Nanobody substitutions against proteasome lid subunit RPN8/RPN11

The target is the proteasome lid subunit RPN8/RPN11 from Actinomadura, possibly a single domain of it.

Target sequence: MLTIERAIVDKIIAHARADHPDEACGIVAGPEGSDRPARFIPMTNAERSPTYHSFDNDEWFRVANEMFDNDEEMIVHYHSHTSTEAYPSRTDLDYLRSSLADPRVHRVIVSTQAPDEVEFRSYLLVDGEPVEEEVQIVESYG

Starting nanobody, numbered sequentially rather than by an antibody scheme: EVQLVESGGGLVQAGGSLRLSCVASGIYFRFVEAAWYRQPPGNERDWVATISFRWIDYADSVKGRFTVSRDNAKNTLYLQMNSLEPEDTATYYCWDGFRKIWGQGTLVTVSS

Modelled complex:
């Protein structure tokens, strides 16, 4: 289950809408071991593409070092789909099944194909396979 | 410019141990996402172990025998290999996921 503040969900959706029809991508960092998305970090899609996304290498280096220095980790990785549902693409599945994907990271996909009704879904790796999980949106973590 | 240099390979008897090192050259380098791969003679490169922030995972064939670690004060990634078997014979490569670069490799030969 992904527990996430509404303010962060709203920022993810706003980024996906702003980048449409290109895929948006980014991270929500949080304290190590917390499983709590705390710091929204939108990233540049280096592909500038409606069907692919990747982090800009210089941005990723800076962000990763900041997270490491602040005792943070990636809690959420997100990206958007602009013409398909919020379900892992073939390319997404290839990465998620690759032994390089950290199974503790919540994989959020947002679909902007229906501009009035944005889909927001989350997946975790379970035994090496992505499985949709419940999303619990909260006003604050308390 | 960043380069990865593996060392610690060599000839070892079955049941023995080796510790491989991968040293990164360059300013402001840190192993955040990194992996070890190996290429047996005449075969494709196979994944061995991954370290990403605090997450670590291993290929089933090496679990319990191999340990990946890093020392960012020395810009070094390690692979401790114990209970080596002839099937572990390969060229071992480190990989940095951030810069998407490979080292040049270090040869490990396990004799029976």
């Amino acid at each position: 289950m992904l527990t996430i503040e509404r303010a962060i969900v709203d920022k993810i959706i706003a980024h996906a809408r702003a980048d449409h029809p290109d895929e948006a991508c980014g991270i929500v960092a949080g304290p190590e071991g917390s499983d709590r998305p705390a710091r929204f970090i939108p990233m540049t899609n280096a592909e500038r593409s409606p069907t692919y996304h990747s982090f800009d290498n210089d941005e990723w280096f800076r962000v990763a070092n900041e997270m490491f220095d602040n005792d943070e980790e990636m809690i959420v990785h997100y990206h958007s789909h602009t013409s398909t549902e919020a379900y892992p693409s073939r390319t997404d599945l290839d990465y998620l099944r690759s032994s390089l994907a950290d199974p503790r990271v919540h994989r959020v996909i947002v679909s902007t194909q229906a501009p009035d009704e944005v889909e927001f879904r989350s997946y975790l790796l379970v035994d090496g396979e992505p499985v949709e999980e419940e999303v619990q949106i909260v006003e604050s973590y308390g | 410019e960043v380069q990865l240099v593996e060392s610690g390979g060599g000839l070892v008897q079955a049941g023995g141990s080796l510790r491989l090192s991968c040293v990164a050259s360059g300013i402001y380098f840190r192993f955040v996402e990194a992996a070890w791969y190996r290429q047996p003679p005449g075969n494709e490169r196979d994944w061995v172990a991954t370290i990403s922030f605090r997450w670590i995972d291993y290929a089933d064939s090496v679990k319990g025998r191999f340990t990946v670690s890093r020392d960012n004060a020395k810009n070094t990634l390690y692979l401790q290999m114990n209970s080596l078997e002839p099937e572990d014979t390969a060229t071992y490569y480190c990989w940095d996921g951030f810069r998407k670069i490979w080292g040049q490799g270090t040869l490990v030969t396990v004799s029976s």

Every structure and every change in binding described here is predicted, and none is measured.

1. W55→R replaces a CDR2 tryptophan that lies against the target loop at L100, A101, D102 and P103. The mutant scores far below the starting design, which remains the parent, the best design so far. No reliable binding position emerges. A flexible, charged chain is probably a poor replacement for a broad ring on this loop.

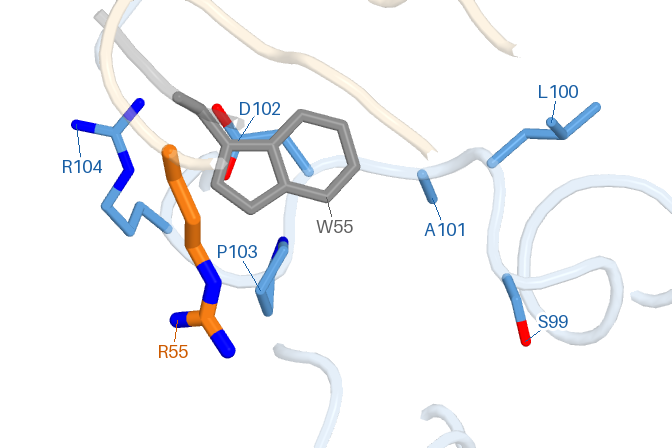
W55→R near target residues L100 to P103, with the old side chain gray, the new one orange and the target's residues blue. These views use one predicted model apiece and draw its polar contacts as dashes; the discussion ignores those that don't recur across predictions.

2. R99→G removes a CDR3 side chain that rests on target F61. The score is about level, and the parent stays. Glycine only grazes target N57, while binder F29 replaces Y28 against F61 and binder R70 reaches target F68. The arginine appears dispensable, perhaps because another residue can cover F61.

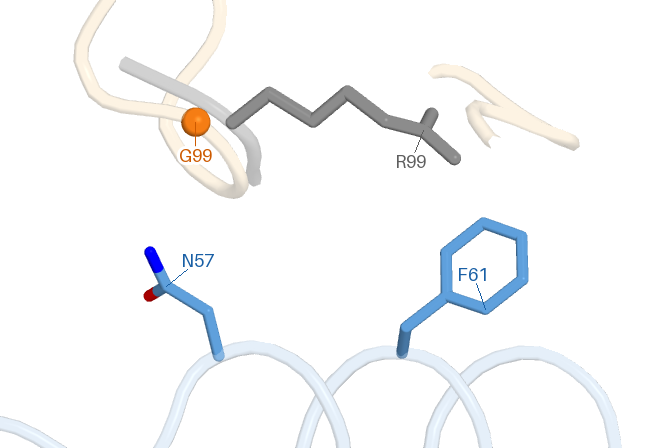
R99→G with target N57 and F61.

3. R54→G takes away a CDR2 arginine that forms salt bridges with target E32 and E73 but also sits near the positive target R104. The modelled interaction hardly changes, so arginine stays. Glycine makes only faint contact with all three, and binder R70 meets target F68. The lost attraction may be offset by relief from repulsion.

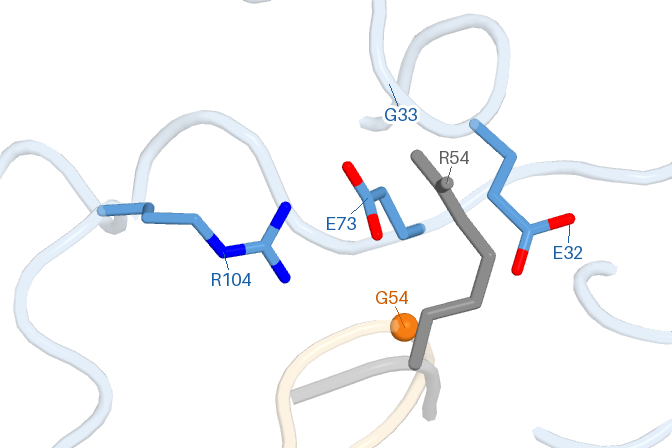
R54→G with target E32, E73 and R104.

4. S52→N/F53→L alters two CDR2 neighbors: the serine brushes target D102, and the phenylalanine sits against W60, M67 and F68 of a target helix. The modelled interaction gets much weaker, and the pair is dropped. The mutant cannot be placed with confidence. Losing the aromatic ring is a plausible cause, but the two substitutions are not separated.

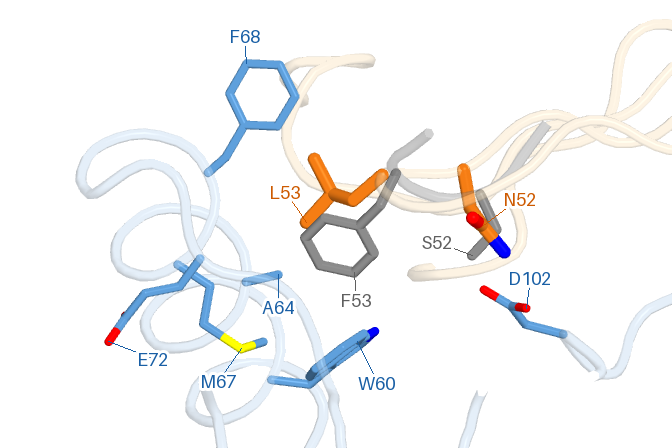
S52→N/F53→L laid onto the parent's pose, with target W60, M67, F68 and D102.

5. F53→T changes only the ring that meets target W60, M67 and F68. This mutant falls far below the parent and is set aside. Its placement is uncertain too. Threonine is short and partly polar, and probably cannot fill the space among these large hydrophobic side chains.

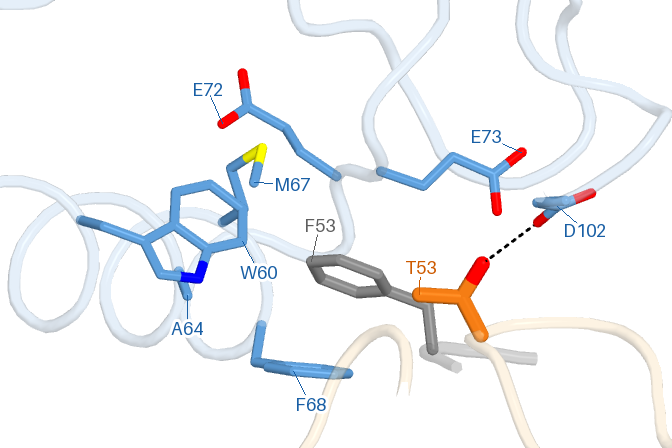
F53→T with target W60, M67 and F68.

6. S52→F puts a large ring where the CDR2 serine just reaches target D102. It scores below the parent and is not kept. Without a dependable pose the cause is unclear, though a bulky nonpolar group may fit badly beside an aspartate.

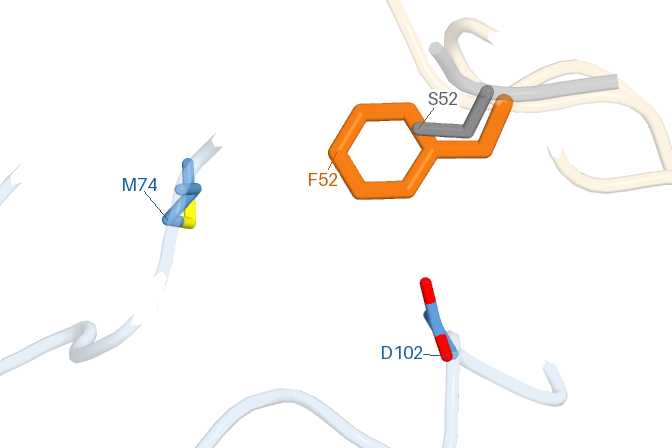
S52→F with target M74 and D102.

7. V32→L lengthens a CDR1 side chain that touches target A64. The modelled interaction gets stronger, and this mutant becomes the parent. Leucine keeps A64 and adds N65 and F68 on the same target helix. Its reach and branched tip seem to fit a surface that valine only partly covers.

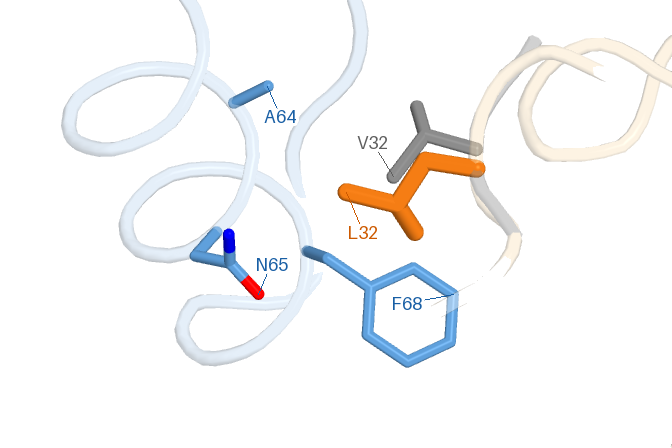
V32→L with target A64, N65 and F68.

8. W55→V puts a small hydrophobic residue in place of the ring spanning target L100 to P103. The score drops far below the parent's, so tryptophan stays. The prediction settles on no trustworthy arrangement. Together with the arginine result, this suggests that the loop needs a wide, flat partner and that hydrophobicity alone is insufficient.

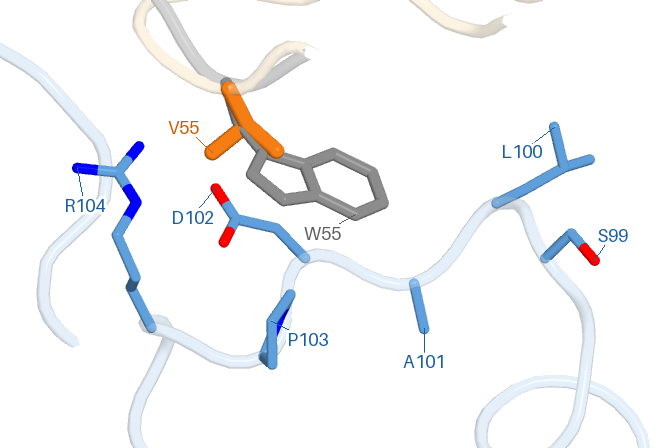
W55→V laid onto the parent's pose, with target L100 to P103.

9. R30→Y/F53→L changes CDR1 and CDR2 together. The arginine hydrogen-bonds to target N65, leans on F68 and pairs with D69, while the phenylalanine contacts target W60, A64, M67 and F68. The mutant scores far below the parent and is discarded. The pose shifts: tyrosine meets target F61 and F68 without the polar links, and the new leucine meets W60, F68 and M74. Binder L32 also trades target N65 and F68 for W60. Either substitution could be behind this rearrangement.

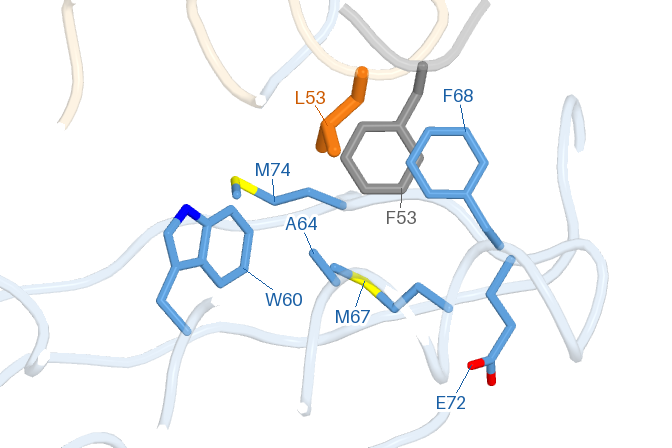
F53→L with target W60, A64, M67, F68 and M74.

10. K100→V replaces a CDR3 lysine that only skims target T51 and N57. This one scores above the parent and is carried forward. Valine settles against target P50 and T51. A compact nonpolar group probably suits that surface better than a long, charged chain with no salt bridge to make.

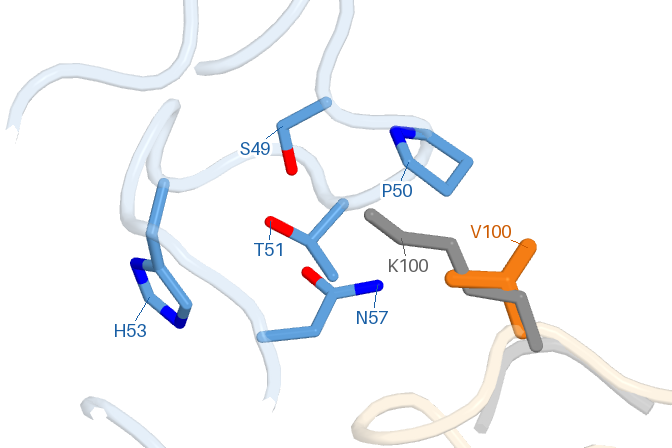
K100→V with target P50, T51 and N57.

11. E33→F/R99→Q replaces a CDR1 glutamate, which in the current parent lies against target H53 and W60 and hydrogen-bonds to both, and the CDR3 arginine on target F61. The modelled interaction strengthens, and both substitutions are kept. Phenylalanine contacts target L100, while glutamine only brushes target N57 and D58. Elsewhere in the binder, F29 gains target F61 and W95 gains T51, while F53 loses W60 and V100 loses T51. Added hydrophobic contact at target L100 may outweigh the lost hydrogen bonds, but neither substitution is tested alone.

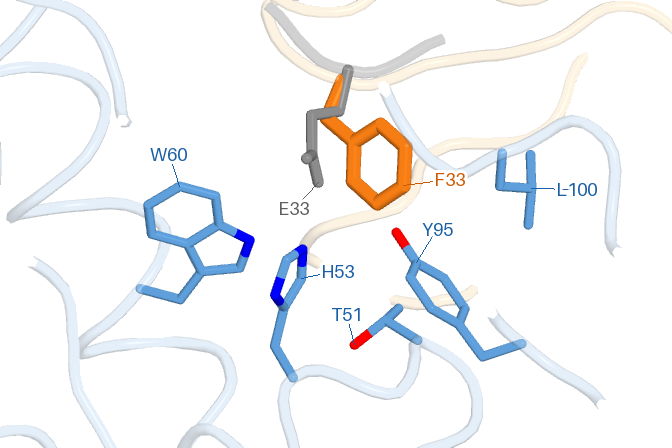
E33→F with target H53, W60 and L100.

12. R54→G is applied to the newer parent, where the arginine lies against target E32 and forms a salt bridge with it. The two score about the same, and arginine is retained. Glycine has just a marginal contact with target R104. In both backgrounds, then, this side chain seems to add little overall.

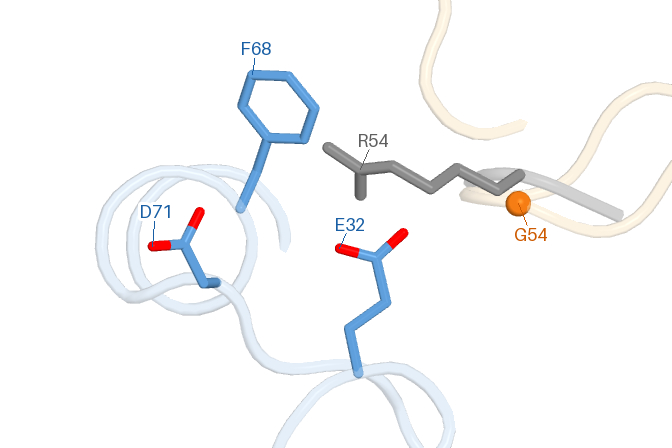
R54→G with target E32, F68 and D71.

13. F53→A cuts back to a methyl group the CDR2 ring that now contacts target A64, M67 and F68. The modelled interaction becomes far weaker, and the parent stands. Alanine retains only F68. CDR1 suffers as well: F29 loses target F61, R30 loses F68 and L32 loses A64. The ring probably both fills its own site and helps seat CDR1 on the helix.

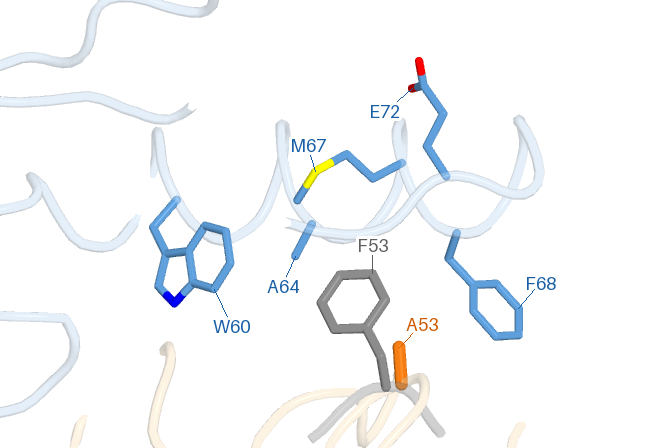
F53→A with target A64, M67 and F68.

14. R54→S/W55→R changes the CDR2 arginine paired with target E32 and the tryptophan covering target L100 to P103. The mutant ends up far below the parent and is not adopted. Serine hydrogen-bonds to E32. The new arginine forms a salt bridge with target D102 and touches P103 and R104, but it leaves L100 and A101 and sits close to R104's like charge. Binder T50 loses its hydrogen bond to the target S99 backbone, and binder W95 loses target T51. The tryptophan is the likelier cause, since W55→R alone scores poorly and R54→G makes little difference.

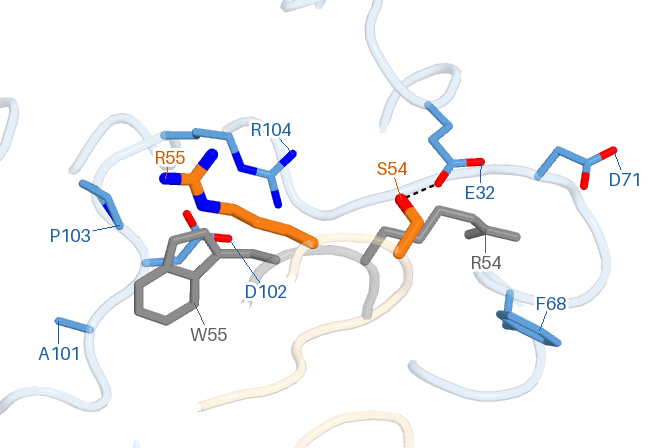
R54→S/W55→R with target E32, D102, P103 and R104.

15. F98→L/Q99→L alters adjacent CDR3 residues. The phenylalanine contacts target W60, F61 and A64 and makes a backbone hydrogen bond with N57, while the glutamine hardly reaches N57 and D58. The mutant scores above the parent and takes its place. Binder L98 keeps all three nonpolar contacts, and binder L99 takes over the backbone hydrogen bond with N57 and rests on F61. Two leucines may cover this hydrophobic helix face more fully, though their separate shares are unknown.

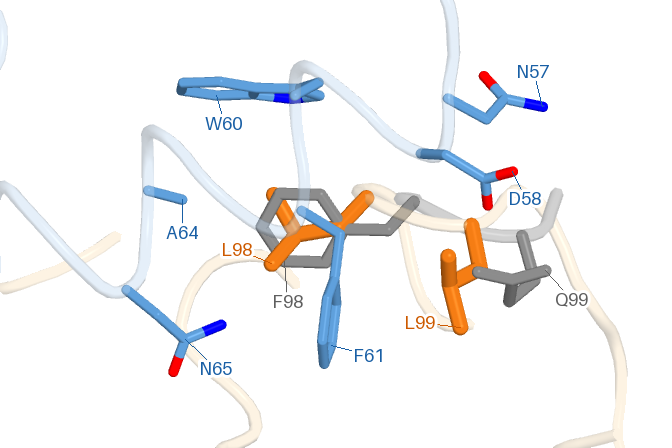
F98→L/Q99→L with target N57, W60, F61 and A64.

16. L32→M straightens the branched CDR1 side chain that touches target A64, N65 and F68. The modelled interaction gets far weaker, so leucine remains. Methionine touches the same three residues, so the contacts do not explain the drop. Its different shape or greater flexibility may matter.

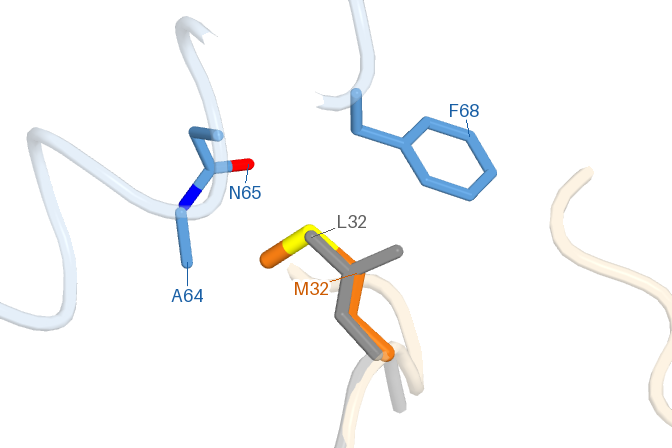
L32→M with target A64, N65 and F68.

17. L32→I/L98→F replaces the CDR1 leucine on target A64, N65 and F68 and the CDR3 leucine on target W60, F61 and A64. The pair scores far below the parent and is left behind. Isoleucine loses A64. Phenylalanine keeps the same partners, but neighboring binder L99 loses F61. New contacts from binder F53, R70 and V100, to target W60, F68 and P50 respectively, do not compensate. Branching closer to the backbone may fit poorly at binder position 32, although the restored ring could also contribute.

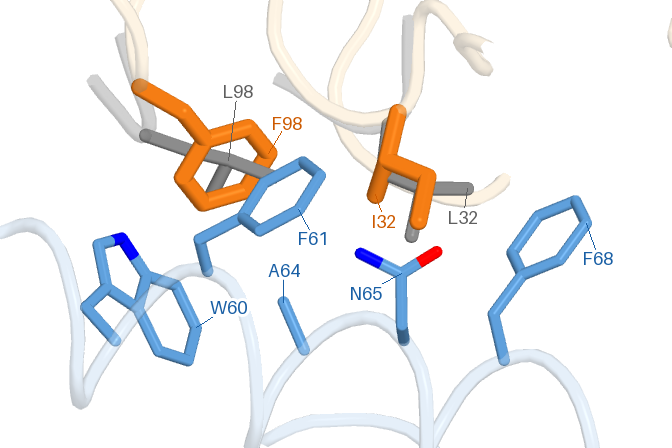
L32→I/L98→F with target W60, F61, A64, N65 and F68.

18. F29→L exchanges the CDR1 ring against target F61 for an aliphatic side chain. The score is essentially unchanged, and the parent is retained. Leucine also contacts F61, so this site appears to accept either hydrophobic shape.

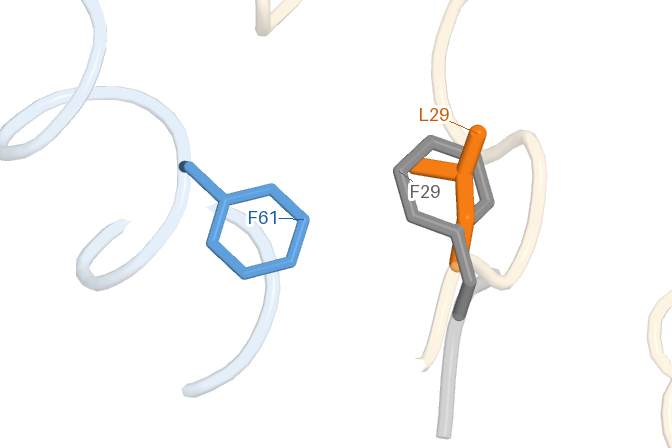
F29→L with target F61.

The best design is mutant 15, which carries V32→L/E33→F/F98→L/R99→L/K100→V relative to the start. It scores far above the starting nanobody, and its interface is predicted with confidence.

Final sequence: EVQLVESGGGLVQAGGSLRLSCVASGIYFRFLFAAWYRQPPGNERDWVATISFRWIDYADSVKGRFTVSRDNAKNTLYLQMNSLEPEDTATYYCWDGLLVIWGQGTLVTVSS

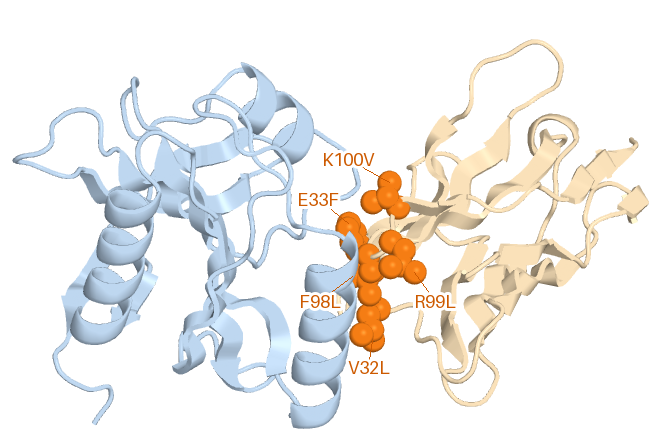
The final complex, with the target pale blue, the binder pale orange and the side chains that differ from the start as orange spheres.

The predictions favor close hydrophobic coverage of two target surfaces. On the helix bearing W60, F61, A64, M67 and F68, they favor phenylalanine at binder position 53 and leucine at 32. Leucines at binder positions 98 and 99 are favored as a pair, with a backbone hydrogen bond to target N57. Binder R30 links to target N65 and D69, though its value is not isolated.

On the target loop from S99 to P103, the predictions favor tryptophan at binder position 55. Binder F33, T50 and W95 surround target L100, while binder W47 touches target S99 and T50 hydrogen-bonds to its backbone. Valine is preferred to lysine at binder position 100, although its early contacts do not persist in the final interface.

Binder position 54 tolerates glycine despite its salt bridges, and 29 tolerates leucine. The changes to avoid are smaller side chains at 53, arginine or valine at 55, a bulky ring at 52 and even a seemingly conservative methionine at 32. A new salt bridge is not predicted to make up for losing the tryptophan at 55.